# Fitting a helical minibinder to SigX

How can a small protein fit a surface where oily side chains lie among charged ones? Burying nonpolar groups is generally favorable, but taking water away from a charge is costly. This site on Clostridium RNA polymerase sigma factor SigX poses that problem to a 68-residue minibinder. All structures and outcomes here are computed predictions, with nothing measured at the bench.

Target sequence: MKIGEQNLAEEIKNRNSDALEYAIDNYGKLIYKIVYSILNSFGDKESIQECVSDVFTSVWYNIKTYDNEKASFKSWIIAISKYKAIDYRKKLMKNSNIENINDYNIAALNETEEYILAAENKDEIIKIIKELGIVDCEIFIRRYFLEESIENIARSLGLTRQAIDNRLWRGRKRLKEKMISKVKKERI

Starting binder: SEELREIFEAQTESMARRLAELVREAREAGGEERERALQEVYDYGFQFTLFLGISKDILEEEEEEEEQ

Folding the sequences together gives this model.
Amino acid sequence: MKIGEQNLAEEIKNRNSDALEYAIDNYGKLIYKIVYSILNSFGDKESIQECVSDVFTSVWYNIKTYDNEKASFKSWIIAISKYKAIDYRKKLMKNSNIENINDYNIAALNETEEYILAAENKDEIIKIIKELGIVDCEIFIRRYFLEESIENIARSLGLTRQAIDNRLWRGRKRLKEKMISKVKKERI
Amino acid sequence: SEELREIFEAQTESMARRLAELVREAREAGGEERERALQEVYDYGFQFTLFLGISKDILEEEEEEEEQ
Repeated sequence: MKIGEQNLAEEIKNRNSDALEYAIDNYGKLIYKIVYSILNSFGDKESIQECVSDVFTSVWYNIKTYDNEKASFKSWIIAISKYKAIDYRKKLMKNSNIENINDYNIAALNETEEYILAAENKDEIIKIIKELGIVDCEIFIRRYFLEESIENIARSLGLTRQAIDNRLWRGRKRLKEKMISKVKKERI
Repeated sequence: SEELREIFEAQTESMARRLAELVREAREAGGEERERALQEVYDYGFQFTLFLGISKDILEEEEEEEEQ
């Protein structure tokens, strides 16, 4: 039987090792890049590779929780990779001499933010986020990509929690409006 | 509303499909073209991650407004 997107999740549920190989072959570099973007300022190559391996182990053992009515398999494995990388980052920060979380978060954000701001992005989510301005862009990346708490972001930036909440709400509203407008234009 | 949920779910599926296409293209590319193709995977994956988090909060806010 040939493994493909249509039957990948079911074949993993059936413990078919060919399905796991298919997932590694088709998602491995994507997952590596997501893990790399979260860990690169802190982890070495070994930690990144270990985290990527743990993502696929988690897929193998947690596939029964996958619900194809709530998300595609691609979306699900991306979410797992993000959560695993964030867990690894927390462990690495705990076990390191980096005592100031603000210094670590600032360094990681600077590399990610500068890369994103320099990149040319057409009709994409980051373009919308860039339009909010540099401070709001940093807040969105820290909140939604790095999954920092609002309290940590506010403390780090010298802002209140309400100020962070208001900026996040404004940006979410902007994205919502853009998505609705995009669909309406496509119907015409 | 249900329309908003459908819009965001359709975008999620579209982005996941596009990302898978970019990964496939990067696997087939060679030389310097492979490095550029991998950079596109990284860039798009970054945007997809942001979108998933943001859309979750948007849809939760919409559900709360509907329950009032």

Each variant is compared with the parent sequence, the best design so far. Edited positions always belong to the binder.

## F to V at position 46, L to R at position 50

How does helix 2 take a smaller side chain and a new charge? The variant ranks far worse, with no reliable pose. Originally, both residues touch target F145, and L50 also meets target Y144. Lost nonpolar surface or a buried charge could be responsible.

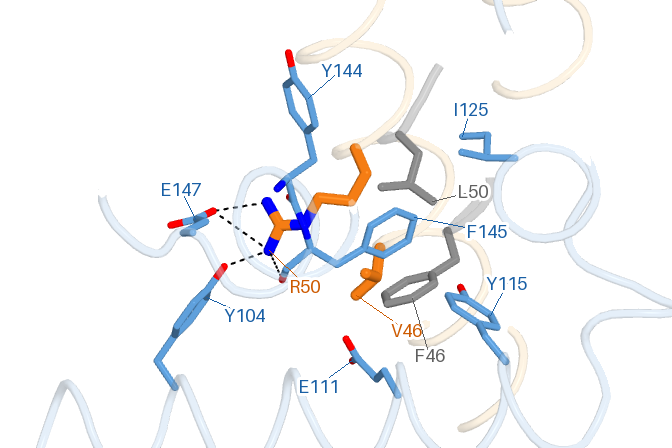
Positions 46 (F to V) and 50 (L to R) near target Y144 and F145, with old side chains gray, new ones orange and target residues blue. These views use one predicted model apiece and draw its polar contacts as dashes; the text counts only contacts that most of the models share.

## Q to K at position 47, T to L at position 49

What if two polar residues become lysine and leucine? The calculation strongly disfavors this and cannot place the binder confidently. In the parent sequence, Q47 hydrogen-bonds to target I126's backbone and T49 touches target F145. Added charge or bulk may disrupt that fit.

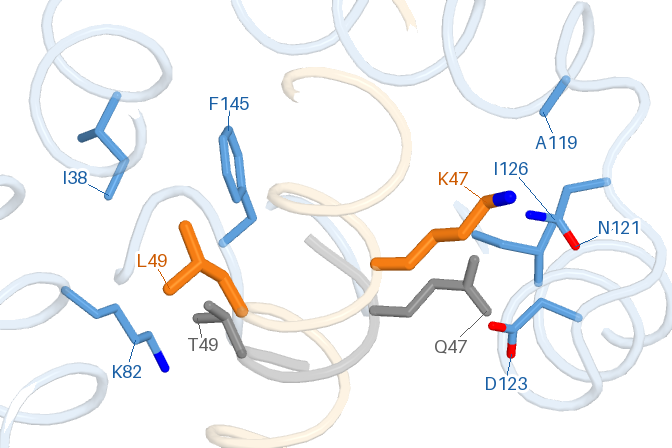
Positions 47 (Q to K) and 49 (T to L) near target I126 and F145.

## I to F at position 7, I to K at position 54

What follows from replacing an isoleucine in each helix? Binding is predicted to be greatly impaired, and the pose is uncertain. Binder I7 normally meets target M179, I180 and V183, while I54 meets target F140, Y144 and L175. Lysine probably suits such oily surroundings poorly, though phenylalanine may also crowd its neighbors.

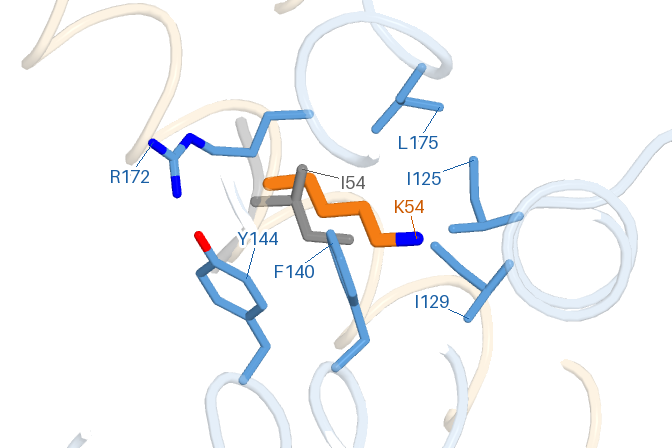
I to K at position 54, overlaid on the earlier pose near target F140, Y144 and L175.

## L to Y at position 19, E to V at position 61

How does gaining a ring and losing an acid fare? It ranks worse. Position 19, in helix 1, has no lasting target contact either way. Valine loses E61's salt bridge to target R172, the likelier cause.

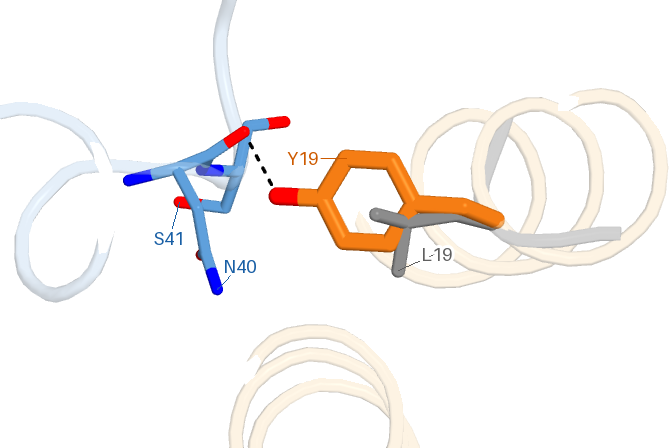
L to Y at position 19, overlaid on the new pose near target N40 and S41.

## F to Q at position 46, F to S at position 51

Can polar groups replace two rings? The pair is predicted to be very harmful, leaving no dependable pose. The phenylalanines cover target F145 and I125, respectively, which smaller polar groups probably shield poorly.

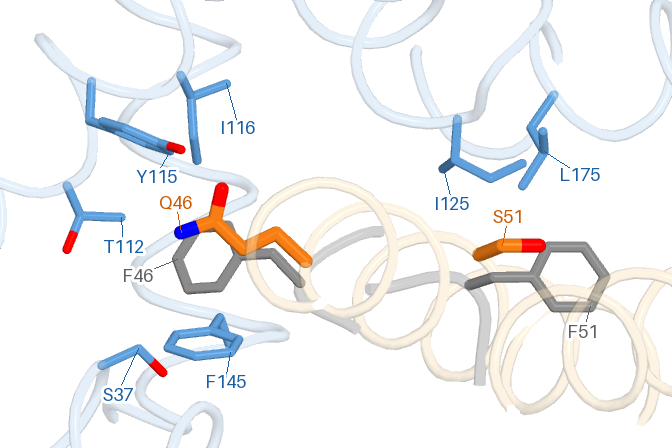
Positions 46 (F to Q) and 51 (F to S), overlaid on the earlier pose near target F145 and I125.

## Y to R at position 44, E to Y at position 61

What does a more positive helix 2 do? This variant is strongly disfavored, and its placement is unresolved. Binder Y44 has no steady partner, whereas E61 pairs with target R172. Tyrosine cannot supply that charge, although this may not explain the whole drop.

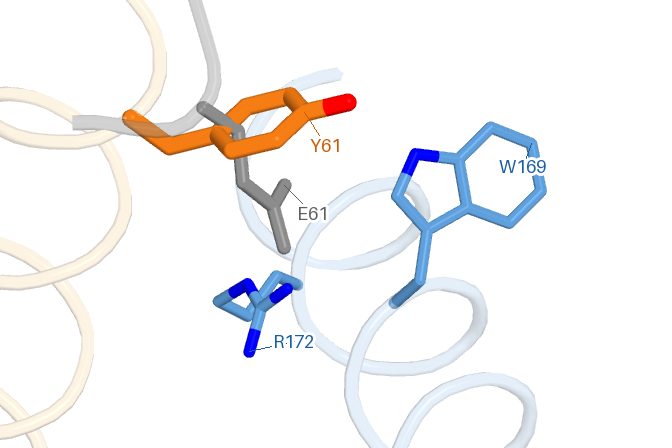
E to Y at position 61 near target W169 and R172.

## Q to N at position 47, L to I at position 52

Do two conservative edits register? They are predicted to be harmless but bring no gain, so neither is kept. Despite a shifted pose, asparagine preserves the hydrogen bond to target I126's backbone. Position 52 still lacks a steady contact.

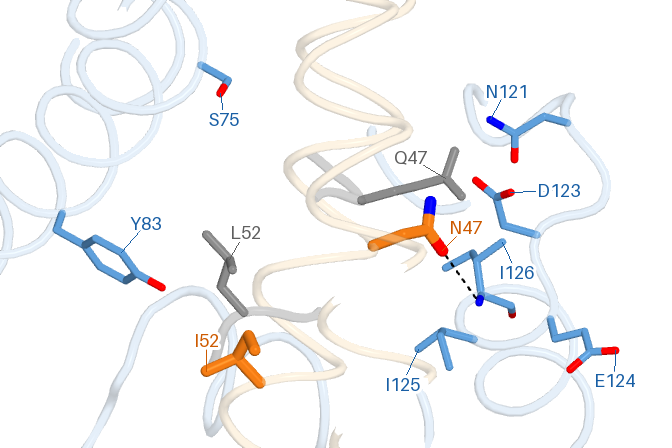
Positions 47 (Q to N) and 52 (L to I), with target I125 and I126.

## Q to K at position 47, D to E at position 57

How does lysine fare alongside a longer acid? The variant ranks far worse and lacks a trustworthy pose. Binder D57 normally hydrogen-bonds to target Y144 and pairs with target R172, a geometry that extra length could upset. Lysine again replaces the amide beside target I126, making it suspect too.

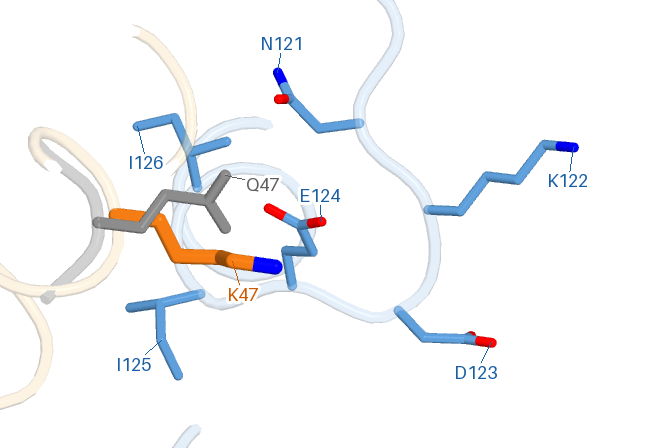
Q to K at position 47, overlaid on the earlier pose near target D123 and I126.

## Q to R at position 39, F to M at position 51

What about two long, flexible side chains? The calculation disfavors them and leaves the pose in doubt. Binder Q39 has no regular partner, but F51 rests against target I125. Methionine may be a poor substitute for that flat ring.

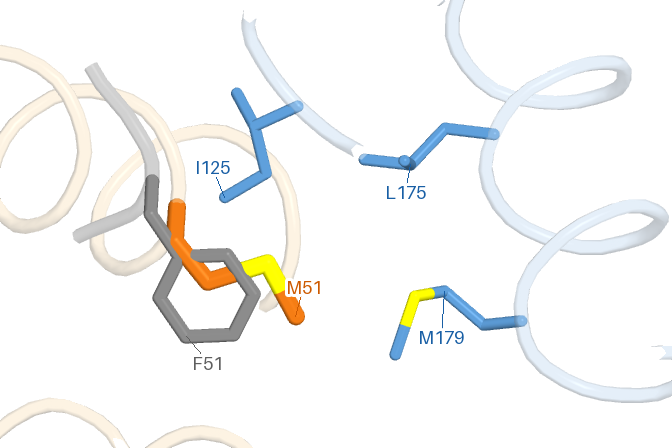
F to M at position 51 near target I125, L175 and M179.

## F to G at position 48, E to M at position 61

What happens without this ring and this acid? The edits are predicted to impair binding. In a shifted pose, methionine touches target R172 and K173 but cannot retain the salt bridge. Position 48 has no steady contact either way, though glycine may loosen helix 2.

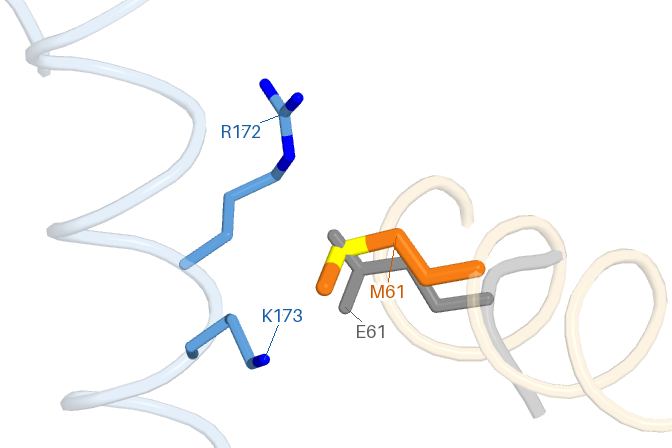
E to M at position 61, overlaid on the new pose near target R172 and K173.

## R to D at position 27, I to L at position 54

Do a charge reversal and an isomer swap matter? Together they rank worse. Position 27, in helix 1, remains without a stable partner, and leucine keeps isoleucine's contacts with target F140, Y144 and L175. The binder moves, but the contacts do not explain the decline.

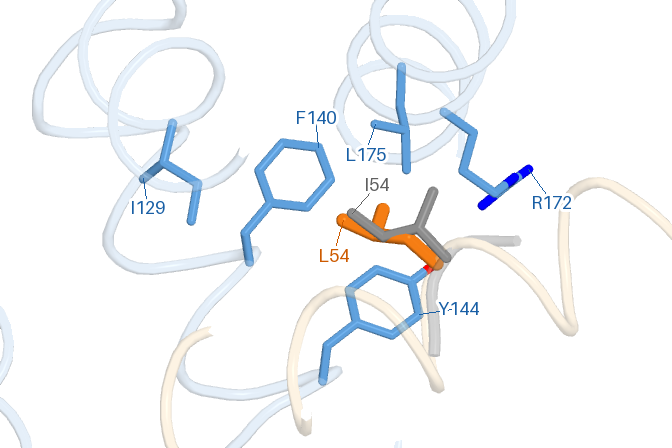
I to L at position 54 near target F140, Y144 and L175.

## G to N at position 53, E to D at position 61

What do a new amide and a shorter acid bring? They are predicted to improve binding, and both enter the parent sequence. Where glycine only grazes target Y144, asparagine lies against it and hydrogen-bonds to its backbone. Aspartate retains the bridge to target R172. As the pose adjusts, binder L50 reaches target I129, while binder E3 loses its bridge to target R187. Neither edit can be credited alone.

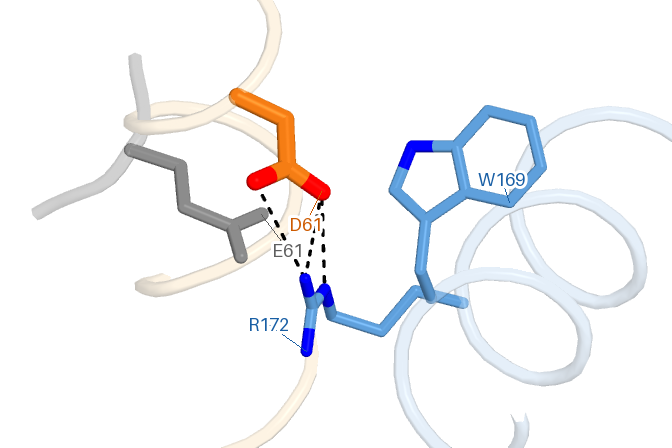
E to D at position 61 near target W169 and R172.

## E to Q at position 35, N to R at position 53

How do a neutralized acid and an added arginine compare? The ranking is essentially unchanged, so the parent sequence stays. Arginine keeps the backbone bond to target Y144, adds one to target F145, and pairs with target D54 and E147. Nearby positive charge from target K84, and the loss of binder E35's bridge to target K29, may offset those gains.

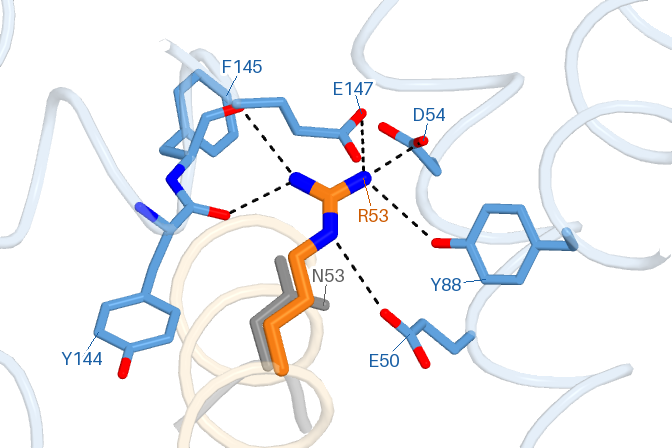
N to R at position 53, overlaid on the new pose near target Y144, F145 and E147.

## Q to L at position 47, N to Q at position 53

What if one amide disappears and another lengthens? The calculation disfavors this variant. Leucine contacts target I125 and I126, where glutamine meets D123 and I126. Binder Q53 still touches target Y144 but lacks the backbone bond, and binder D57 loses its bridge to target R172. These losses may outweigh new contacts elsewhere.

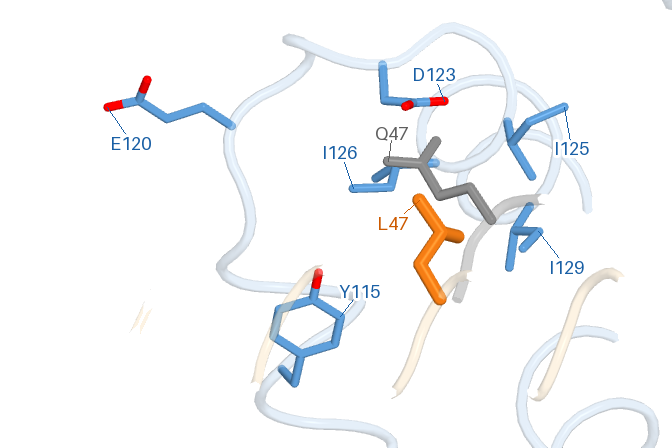
Q to L at position 47 near target D123, I125 and I126.

## D to S at position 43, D to Y at position 57

Can hydroxyl-bearing residues replace two aspartates? The result ranks far worse. Serine merely brushes target A118 and A119, where D43 has no steady partner. Tyrosine stays against target Y144 and R172 but loses D57's hydrogen bond and salt bridge, suggesting that packing alone is insufficient here.

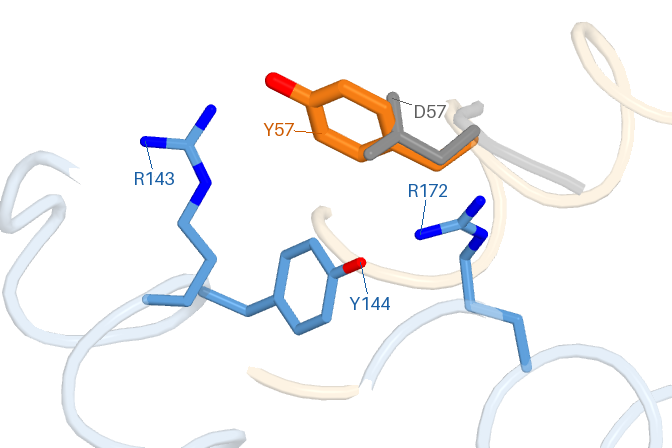
D to Y at position 57 near target Y144 and R172.

## Q to K at position 11, Y to R at position 42

What does another positive charge on each helix do? The calculation favors the pair, and both carry forward. Position 11 trades contact with target M179 for a glancing approach to target E124, while position 42 gives up target K33 and I34. The pose changes, but these contacts offer no clear reason for the gain.

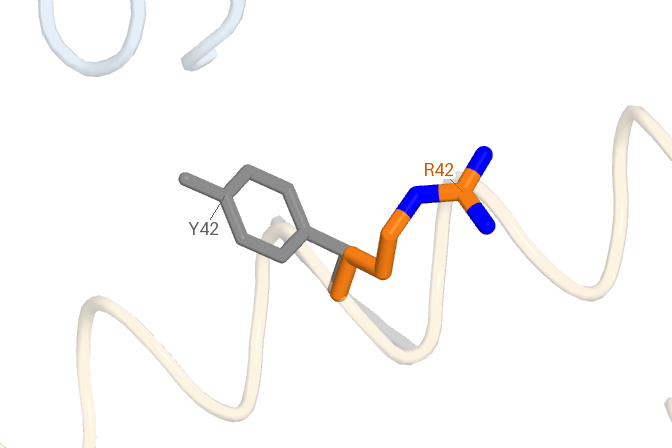
Y to R at position 42, overlaid on the new pose.

## F to Y at position 48, L to R at position 52

How does helix 2 respond to two more polar residues? They are predicted to be helpful, and both are kept. Neither position contacts the target steadily before or after, so the benefit may be indirect. With the binder repositioned, its F8 gains target I180, and its K11 meets target V183 and forms a salt bridge with target E186. Binder L4 loses target K176.

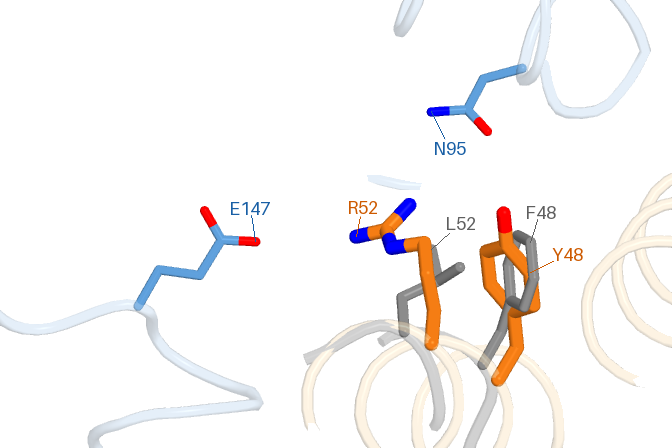
Positions 48 (F to Y) and 52 (L to R), overlaid on the new pose with target N95 and E147.

## What SigX asks of a binder

The best design carries K11, R42, Y48, R52, N53 and D61. It ranks far better than the start and has a confidently predicted interface.

Final binder: SEELREIFEAKTESMARRLAELVREAREAGGEERERALQEVRDYGFQYTLFRNISKDILEDEEEEEEQ

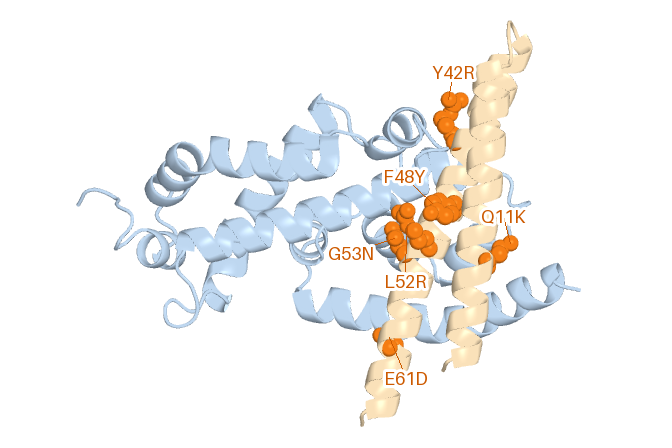
The final complex, with the target pale blue, the binder pale orange and changed side chains as orange spheres.

The predictions favor a nonpolar center on helix 2: aromatic F46 against target Y115 and F145, L50 and I54 around target I129 and Y144, and F51 and I58 against target M179. From helix 1, L4, I7 and F8 extend this cover across target M179, I180 and V183.

Around that center, they favor an amide at binder position 47 for target I126's backbone, asparagine or arginine at 53 for target Y144's backbone, aspartate at 57 for a hydrogen bond to that tyrosine, and an acid at 61 facing target R172. Binder E62 and K11 pair with target K176 and E186, respectively.

Because the edits come in pairs, individual preferences remain inferences. With that caution, the predictions favor placing new positive charge outside the oily center, and avoiding charge at 50 or 54, lysine at 47, loss of the rings at 46 and 51, and uncharged replacements at 57 or 61.